The target is a cupin type-2 domain-containing protein: MLMQLNGVGVANVTFEPACRNNWHIHYGEKGGGQILLVTGGRGWYQEWGKEAQVLHAGDVVAIPVGVKHWHGAAKDSWFAHIAIEVPGENTSNEWLEPVSEEEYKKLK

Our starting binder is a nanobody: EVQLVESGGGVVQPGGSLRLSCAASGFTFSKYAMYWYRQAAGIERELIASITRREYALYVDSVKGRFTISRDNSENTMYLQMNSLRAEDTGLYYCAAFQRRDGKNTEYWGQGTLVTVSS

In silico complex, binder last:
């Protein structure tokens, strides 16, 4: 669910177990990117080329522009977060390939 | 009618170079992220390089510094420049295209071009 005020977009997002976004990038200038505020369950955040980071309620993730990443639920838990779209100029998203099932299943 | 046709594979000595091309037709090339995968015998196909619509190039560690991906939207062609080739680079190299729009994934694959690195 998305609402917007003065250029700030806010969504409340819930993933069923094992559900996750494709790899993607947030583009933008003079700002942009996304903030995740985890509200429940257990999930993962991973930037390309780095190890996945486990997320629990209360965790906050700042996602910079230009960084290939994904996030979603753990395989055995639901996962929920608020997404805050950081205002900027010429913002957009590019959705990329699905997260590899083989690599996802290695996550605890 | 969608086609991705790889070319430029061949036999080369260790330390050599090859340039692969992927010619695309039947879709709006500039709207797709483009990918190179490779597959050695007995191994699952692995992503090695990608280039976004905005021309951000991304590589796996094993090819960083040796391979360069690029695209030319006016020629609907993606390239992979492969330098300092090693025996472990031997395999079948595939071009792929991906777009997610309106909740729908669209994915296209080429047939592959063979690269052999041997003495």
């Amino acid at each position: 669910m998305l609402m917007q005020l003065n250029g700030v977009g806010v969504a409340n997002v819930t993933f069923e177990p094992a559900c996750r976004n494709n790899w993607h990038i947030h583009y933008g200038e003079k700002g942009g990117g996304q903030i995740l505020l985890v509200t429940g369950g257990r999930g993962w955040y991973q930037e390309w080329g780095k190890e996945a980071q486990v997320l629990h309620a209360g965790d906050v993730v700042a996602i910079p522009v230009g960084v290939k990443h994904w996030h979603g639920a753990a395989k055995d838990s639901w996962f929920a977060h608020i997404a805050i779209e950081v205002p900027g100029e010429n913002t957009s998203n590019e959705w990329l390939e699905p997260v590899s099932e083989e690599e996802y299943k290695k996550l605890k | 009618e969608v086609q991705l046709v790889e070319s430029g594979g061949g036999v080369v000595q260790p330390g050599g170079s090859l340039r692969l091309s992927c010619a695309a037709s039947g879709f709006t090339f500039s709207k797709y992220a483009m990918y190179w995968y490779r597959q050695a015998a007995g191994i699952e196909r692995e992503l090695i390089a990608s280039i976004t619509r905005r021309e951000y190039a991304l590589y796996v560690d094993s090819v960083k510094g040796r391979f360069t991906i690029s695209r030319d939207n006016s020629e609907n062609t993606m390239y992979l420049q492969m330098n300092s080739l090693r025996a472990e680079d031997t395999g079948l190299y595939y071009c792929a295209a991906f777009q997610r729009r309106d909740g729908k994934n669209t994915e296209y694959w080429g047939q592959g071009t063979l690269v052999t690195v041997s003495s």

We number residues sequentially along each chain, not by an antibody scheme. The site centres on the target's strand from Ser92 to Glu97, where acidic Glu94 and Glu97 flank hydrophobic Trp95 and Leu96. Around it, the target offers Asn22, Ile25, Tyr27, Trp48, Gly66, Lys68 and Pro98.

All the structures and binding effects here are computed, not measured. Each step makes its swaps on the best design so far, which we call the reference.

## Step 1: Thr52Asn

We begin in the binder's CDR2, where Thr52 hydrogen-bonds to target Tyr27 and rests against Leu96. With Thr52Asn, predicted binding is weaker. Asparagine keeps the bond and engages target Glu94, but leaves Leu96, so threonine's small nonpolar contribution may be worth more than the added polar contact.

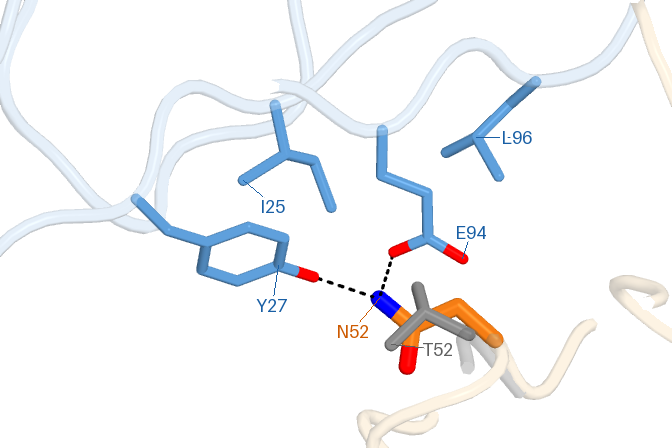
Thr52Asn, with the old side chain gray, the new one orange, and target Ile25, Tyr27, Glu94 and Leu96 blue. In every panel, a dashed line is a polar contact in that particular model; the text counts only contacts that most of the models share.

## Step 2: Ala33Thr

Ala33, in CDR1, only grazes target Glu94 and Leu96. Ala33Thr ranks far lower, and the binder can no longer be placed with confidence. Perhaps even a modest branched side chain crowds the strand.

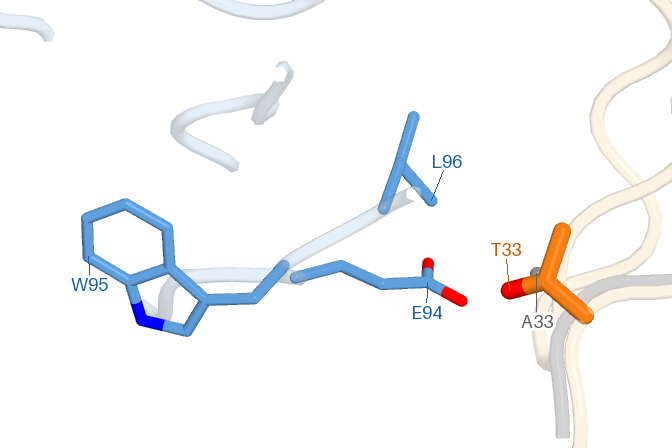
Ala33Thr beside target Glu94, Trp95 and Leu96.

## Step 3: Arg53His

Arg53, in CDR2, lies against target Glu94, with a salt bridge and a backbone hydrogen bond. Arg53His is predicted to impair binding. A hydrogen bond replaces the salt bridge. Nearby, binder Thr52 loses its contacts, and binder Tyr35 trades a bond to target Glu97 for packing on Leu96. Any of these shifts could contribute.

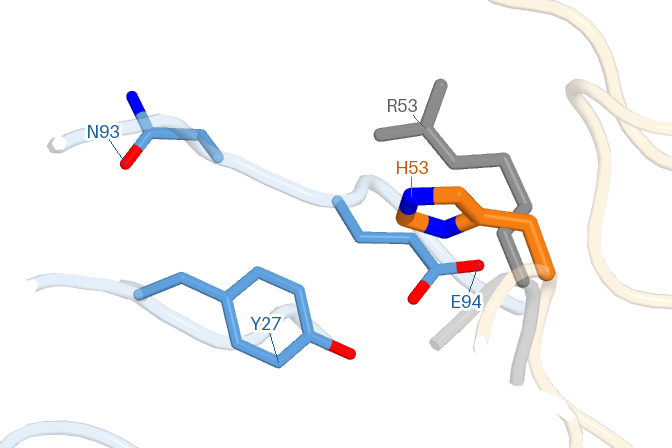
Arg53His with target Tyr27, Asn93 and Glu94.

## Step 4: Arg53Tyr and Tyr59Met

Now Arg53Tyr, again facing target Glu94, comes with Tyr59Met, at a CDR2 position that brushes target Trp48. Predicted affinity falls. Tyr53 keeps the backbone bond and packing without the salt bridge, Met59 stays peripheral, and binder Asn105 gains a hydrogen bond to target Asn22. We cannot divide the cost between the swaps.

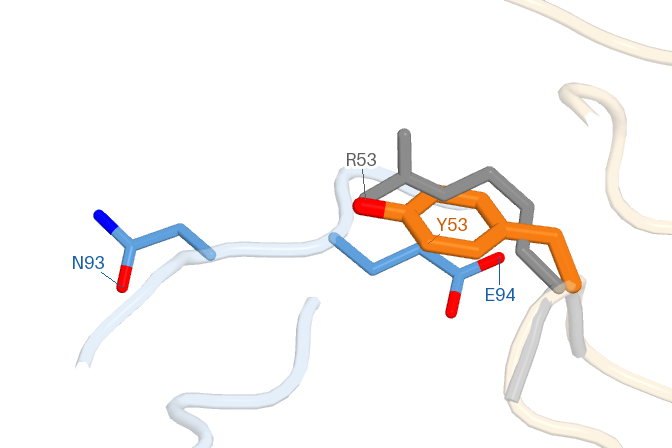
Arg53Tyr next to target Asn93 and Glu94.

## Step 5: Arg53Asn

Arg53Asn puts a short amide in place of the arginine paired with target Glu94. Predicted binding is about unchanged, and the starting design remains the reference. The contacts shift just as they do with histidine, so they don't explain the difference. The salt bridge itself appears dispensable.

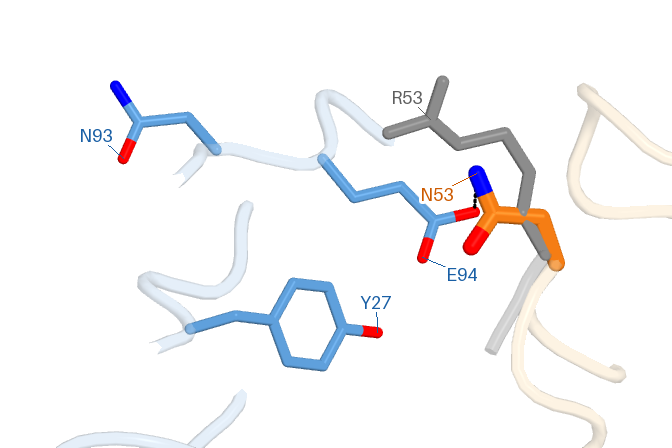
Arg53Asn among target Tyr27, Asn93 and Glu94.

## Step 6: Ala33Phe

Ala33Phe adds an aromatic ring where alanine lightly meets target Glu94 and Leu96. This is predicted to destabilize the complex severely, and no reliable arrangement emerges. As with threonine, lack of room is the likely cause.

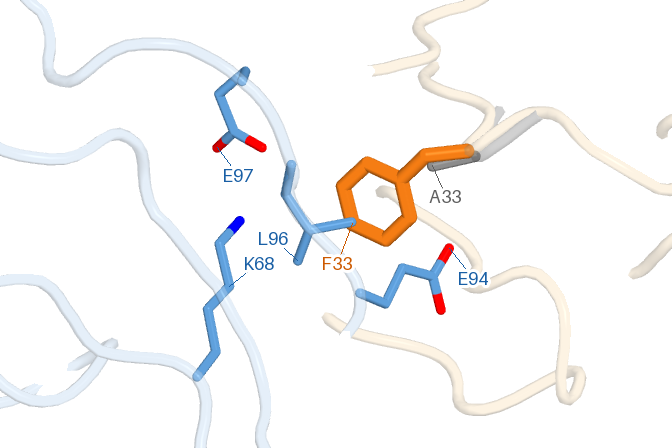
Ala33Phe laid onto the reference's pose, with target Lys68, Glu94, Leu96 and Glu97.

## Step 7: Tyr35Arg and Leu58Gln

In CDR1, Tyr35 packs against target Glu97 and hydrogen-bonds to its side chain and backbone. In CDR2, Leu58 leans on target Trp48 and Lys68. Together, Tyr35Arg and Leu58Gln rank far lower. The binding geometry becomes uncertain; making either packing residue more polar could be responsible.

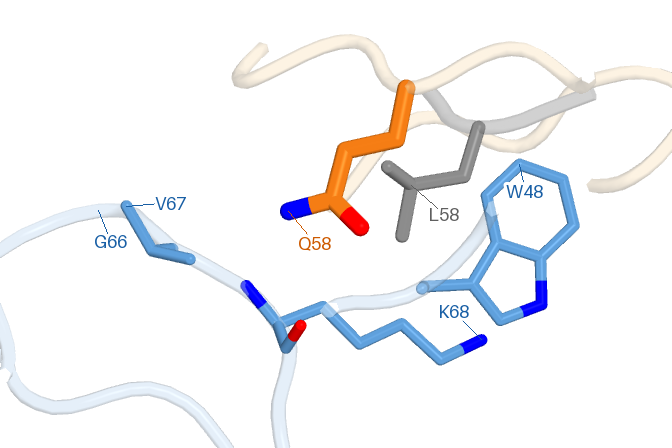
Leu58Gln near target Trp48, Gly66, Val67 and Lys68.

## Step 8: Phe98Tyr and Asn105Tyr

We move to CDR3, where Phe98 covers target Leu96, Glu97 and Pro98, while Asn105 scarcely reaches target Asn22 and Pro98. With Phe98Tyr and Asn105Tyr, predicted affinity rises, and this becomes the reference.

Tyr98 keeps target Glu97 and Pro98, and Tyr105 lies against target Asn22 and Trp95. Elsewhere, binder Ala33 gains a backbone bond to target Glu94 and binder Arg53 reaches target Tyr27, while the binder's Tyr35 and Thr52 shift as in step 3. Broader aromatic packing may help, but neither swap is tested alone.

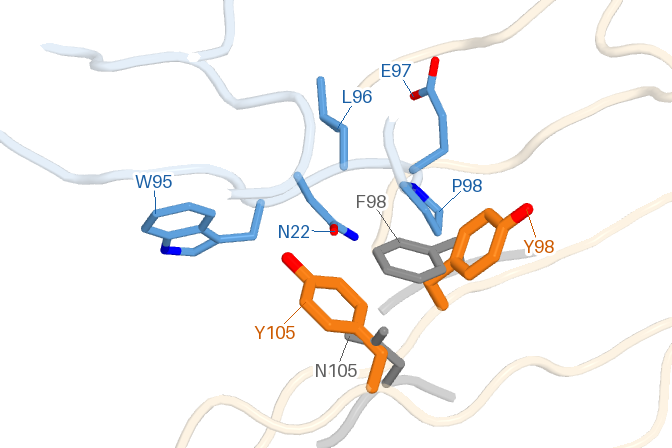
Phe98Tyr and Asn105Tyr with target Asn22, Trp95, Leu96, Glu97 and Pro98.

## Step 9: Arg53Asp

Binder Arg53 now stretches across target Tyr27 and Glu94, hydrogen-bonding along the strand from Ser92 to Glu94. Arg53Asp makes predicted binding much weaker. Aspartate retains only target Glu94, bringing two negative charges close, and binder Ala33 loses its backbone bond. Since the similarly sized asparagine is tolerated in the earlier reference, repulsion is a plausible explanation.

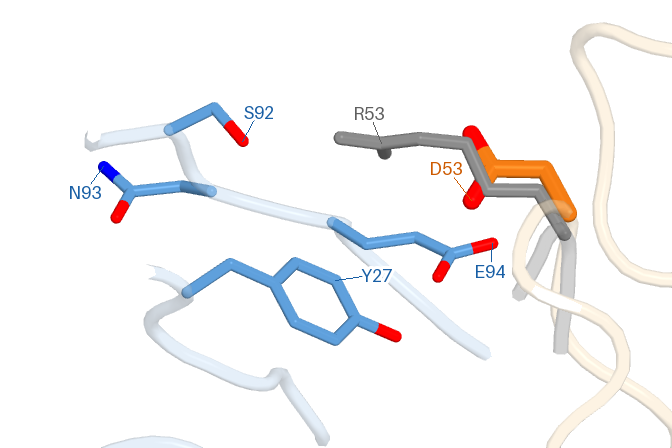
Arg53Asp facing target Tyr27, Ser92, Asn93 and Glu94.

## Step 10: Leu58Tyr

In this reference, binder Leu58 rests only on target Lys68. Leu58Tyr is predicted to improve binding, so we carry it forward. The ring spans target Ile25, Trp48 and Lys68, probably filling this patch better than leucine. Binder Ser50 also gains a hydrogen bond to that lysine, although binder Ala33 loses its backbone bond.

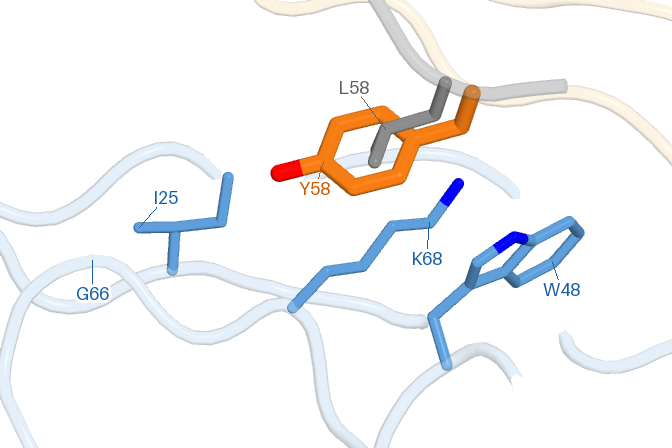
Leu58Tyr beside target Ile25, Trp48, Gly66 and Lys68.

## Step 11: Tyr56Glu and Tyr59Leu

In CDR2, Tyr56 touches target Tyr27, and the backbone of Tyr59 hydrogen-bonds to target Trp48. With Tyr56Glu and Tyr59Leu, the design ranks about level, and the reference stays. Glu56 finds no lasting partner and Leu59 merely skims the tryptophan, suggesting that the old contacts contribute little.

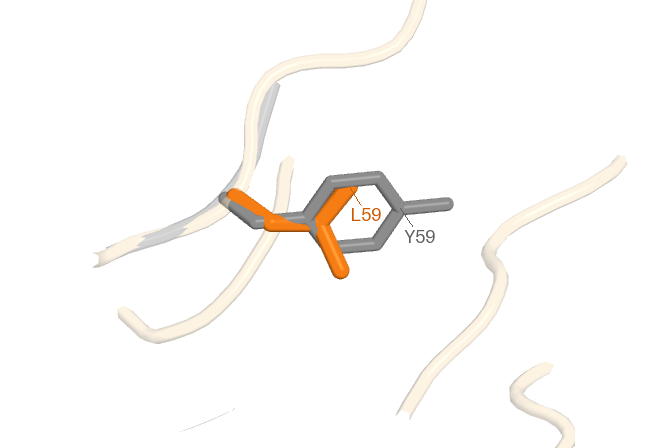
Tyr59Leu, with no target residue close enough to be drawn.

## Step 12: Tyr32Phe and Thr52Leu

Tyr32, in CDR1, just reaches target Glu94, and binder Thr52 now makes only glancing contact with target Ile25, Tyr27, Glu94 and Leu96. Predicted affinity falls sharply with Tyr32Phe and Thr52Leu, leaving no trustworthy pose. Leucine may be too bulky here, though we cannot exclude a role for the lost tyrosine hydroxyl.

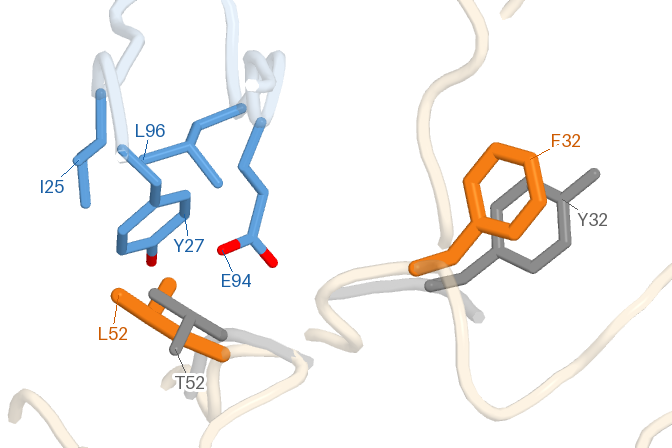
Thr52Leu and Tyr32Phe with target Ile25, Tyr27, Glu94 and Leu96.

## Step 13: Tyr58Glu

Tyr58Glu puts an acid where the ring meets target Ile25, Trp48 and Lys68. The design ranks far lower. Glutamate does form a salt bridge with target Lys68, but it loses Ile25 and approaches the target's Glu97. Binder Ser50, Tyr56 and Tyr59 lose contacts too. Lost packing and repulsion seem to outweigh the bridge and the contacts gained elsewhere.

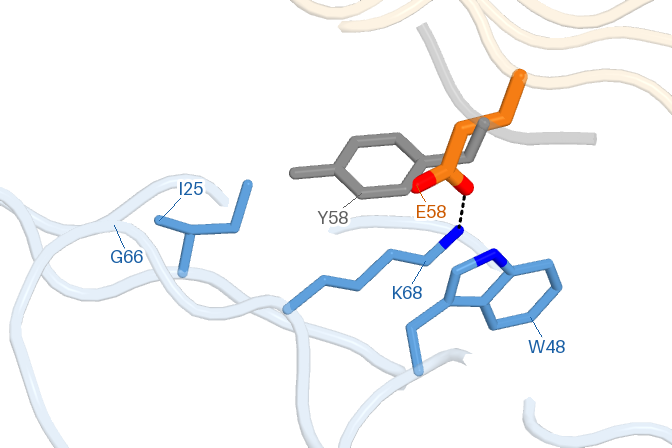
Tyr58Glu among target Ile25, Trp48, Gly66 and Lys68.

## Step 14: Tyr35Arg and Arg100Glu

Binder Tyr35 sits on target Leu96 and Glu97, bonding to the latter's backbone, while Arg100 in CDR3 lies along target Trp95. Tyr35Arg with Arg100Glu is predicted to impair binding greatly, and the binder's placement is uncertain. Arg35 is shared with step 7, which makes it a suspect, but neither step isolates it.

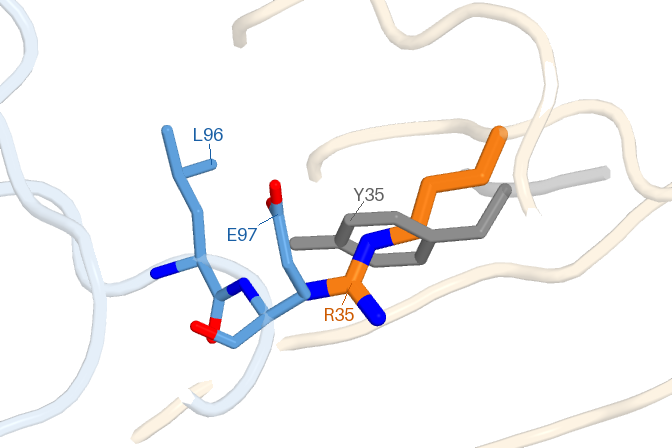
Tyr35Arg next to target Leu96 and Glu97.

## Step 15: Tyr35His

Tyr35His brings a smaller ring to those same target residues, Leu96 and Glu97. Predicted binding is stronger, and we have a new reference. Histidine keeps the packing without tyrosine's hydrogen bond. Binder Ala33 regains its backbone bond to target Glu94, while binder Ser50 and Tyr56 release target Lys68 and Tyr27. The compact ring may let CDR1 settle better against the strand.

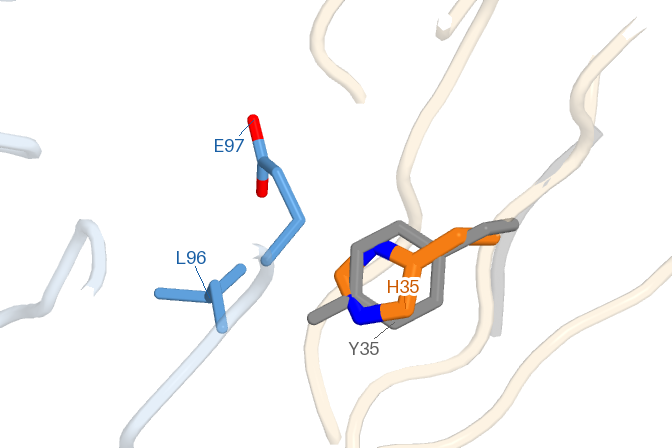
Tyr35His next to target Leu96 and Glu97.

## Step 16: Ala33Met

Besides its backbone bond, binder Ala33 now nestles against target Leu96. Ala33Met offers a long, flexible side chain, and is predicted to destabilize the complex greatly. No dependable pose remains. Branched, aromatic and flexible replacements all point to a space that suits only a very small residue.

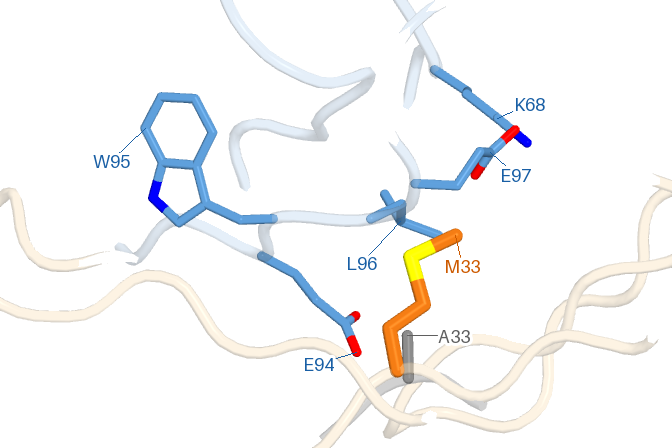
Ala33Met laid onto the reference's pose, with target Lys68 and Glu94 through Glu97.

## Step 17: Tyr105Val

Binder Tyr105 contacts target Asn22 and Trp95 and hydrogen-bonds to the asparagine's backbone. With Tyr105Val, predicted affinity holds roughly steady, and the reference keeps tyrosine. Valine only brushes target Asn22, so the ring's contacts look expendable. That hints at a larger role for Phe98Tyr in step 8, though the surrounding design has since changed.

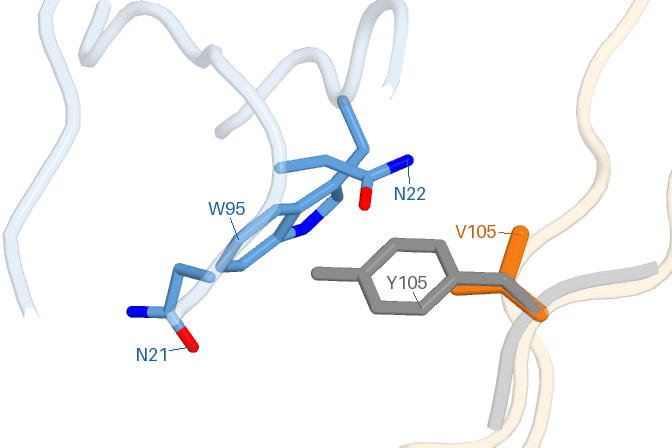
Tyr105Val near target Asn21, Asn22 and Trp95.

## What the predictions favor

The best design comes from step 15 and carries Tyr35His, Leu58Tyr, Phe98Tyr and Asn105Tyr. It ranks far higher than the start, with a confidently predicted interface.

Here is its sequence: EVQLVESGGGVVQPGGSLRLSCAASGFTFSKYAMHWYRQAAGIERELIASITRREYAYYVDSVKGRFTISRDNSENTMYLQMNSLRAEDTGLYYCAAYQRRDGKYTEYWGQGTLVTVSS

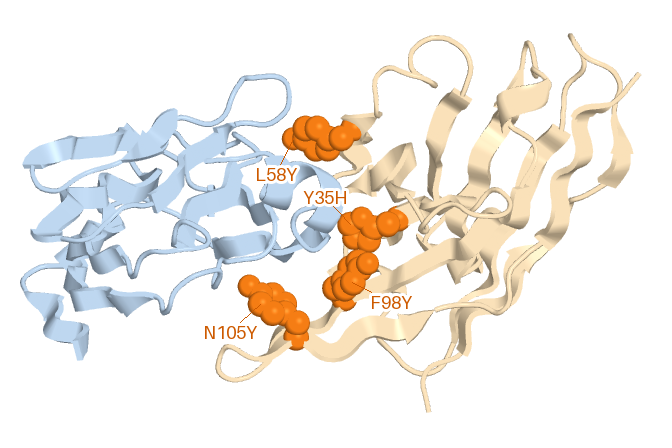
The whole final complex, with the target pale blue, the binder pale orange, and side chains that differ from the start as orange spheres.

The predictions favor a close fit along the target's strand. That means a tiny alanine at binder position 33, bonded through its backbone to target Glu94, and a compact histidine at 35 against target Leu96 and Glu97. Threonine is preferred to asparagine at 52. At 53, arginine reaches along the strand, although asparagine does about as well in the starting design.

Around this core, they favor aromatic packing: binder Tyr58 across target Ile25, Trp48 and Lys68 and, less certainly, binder Tyr98 over target Glu97 and Pro98. Binder positions 56, 59 and 105 appear more forgiving.

They argue against extra bulk at 33, possibly against arginine at 35, and against acids at 53 or 58, where negative charge lands beside the target's own glutamates.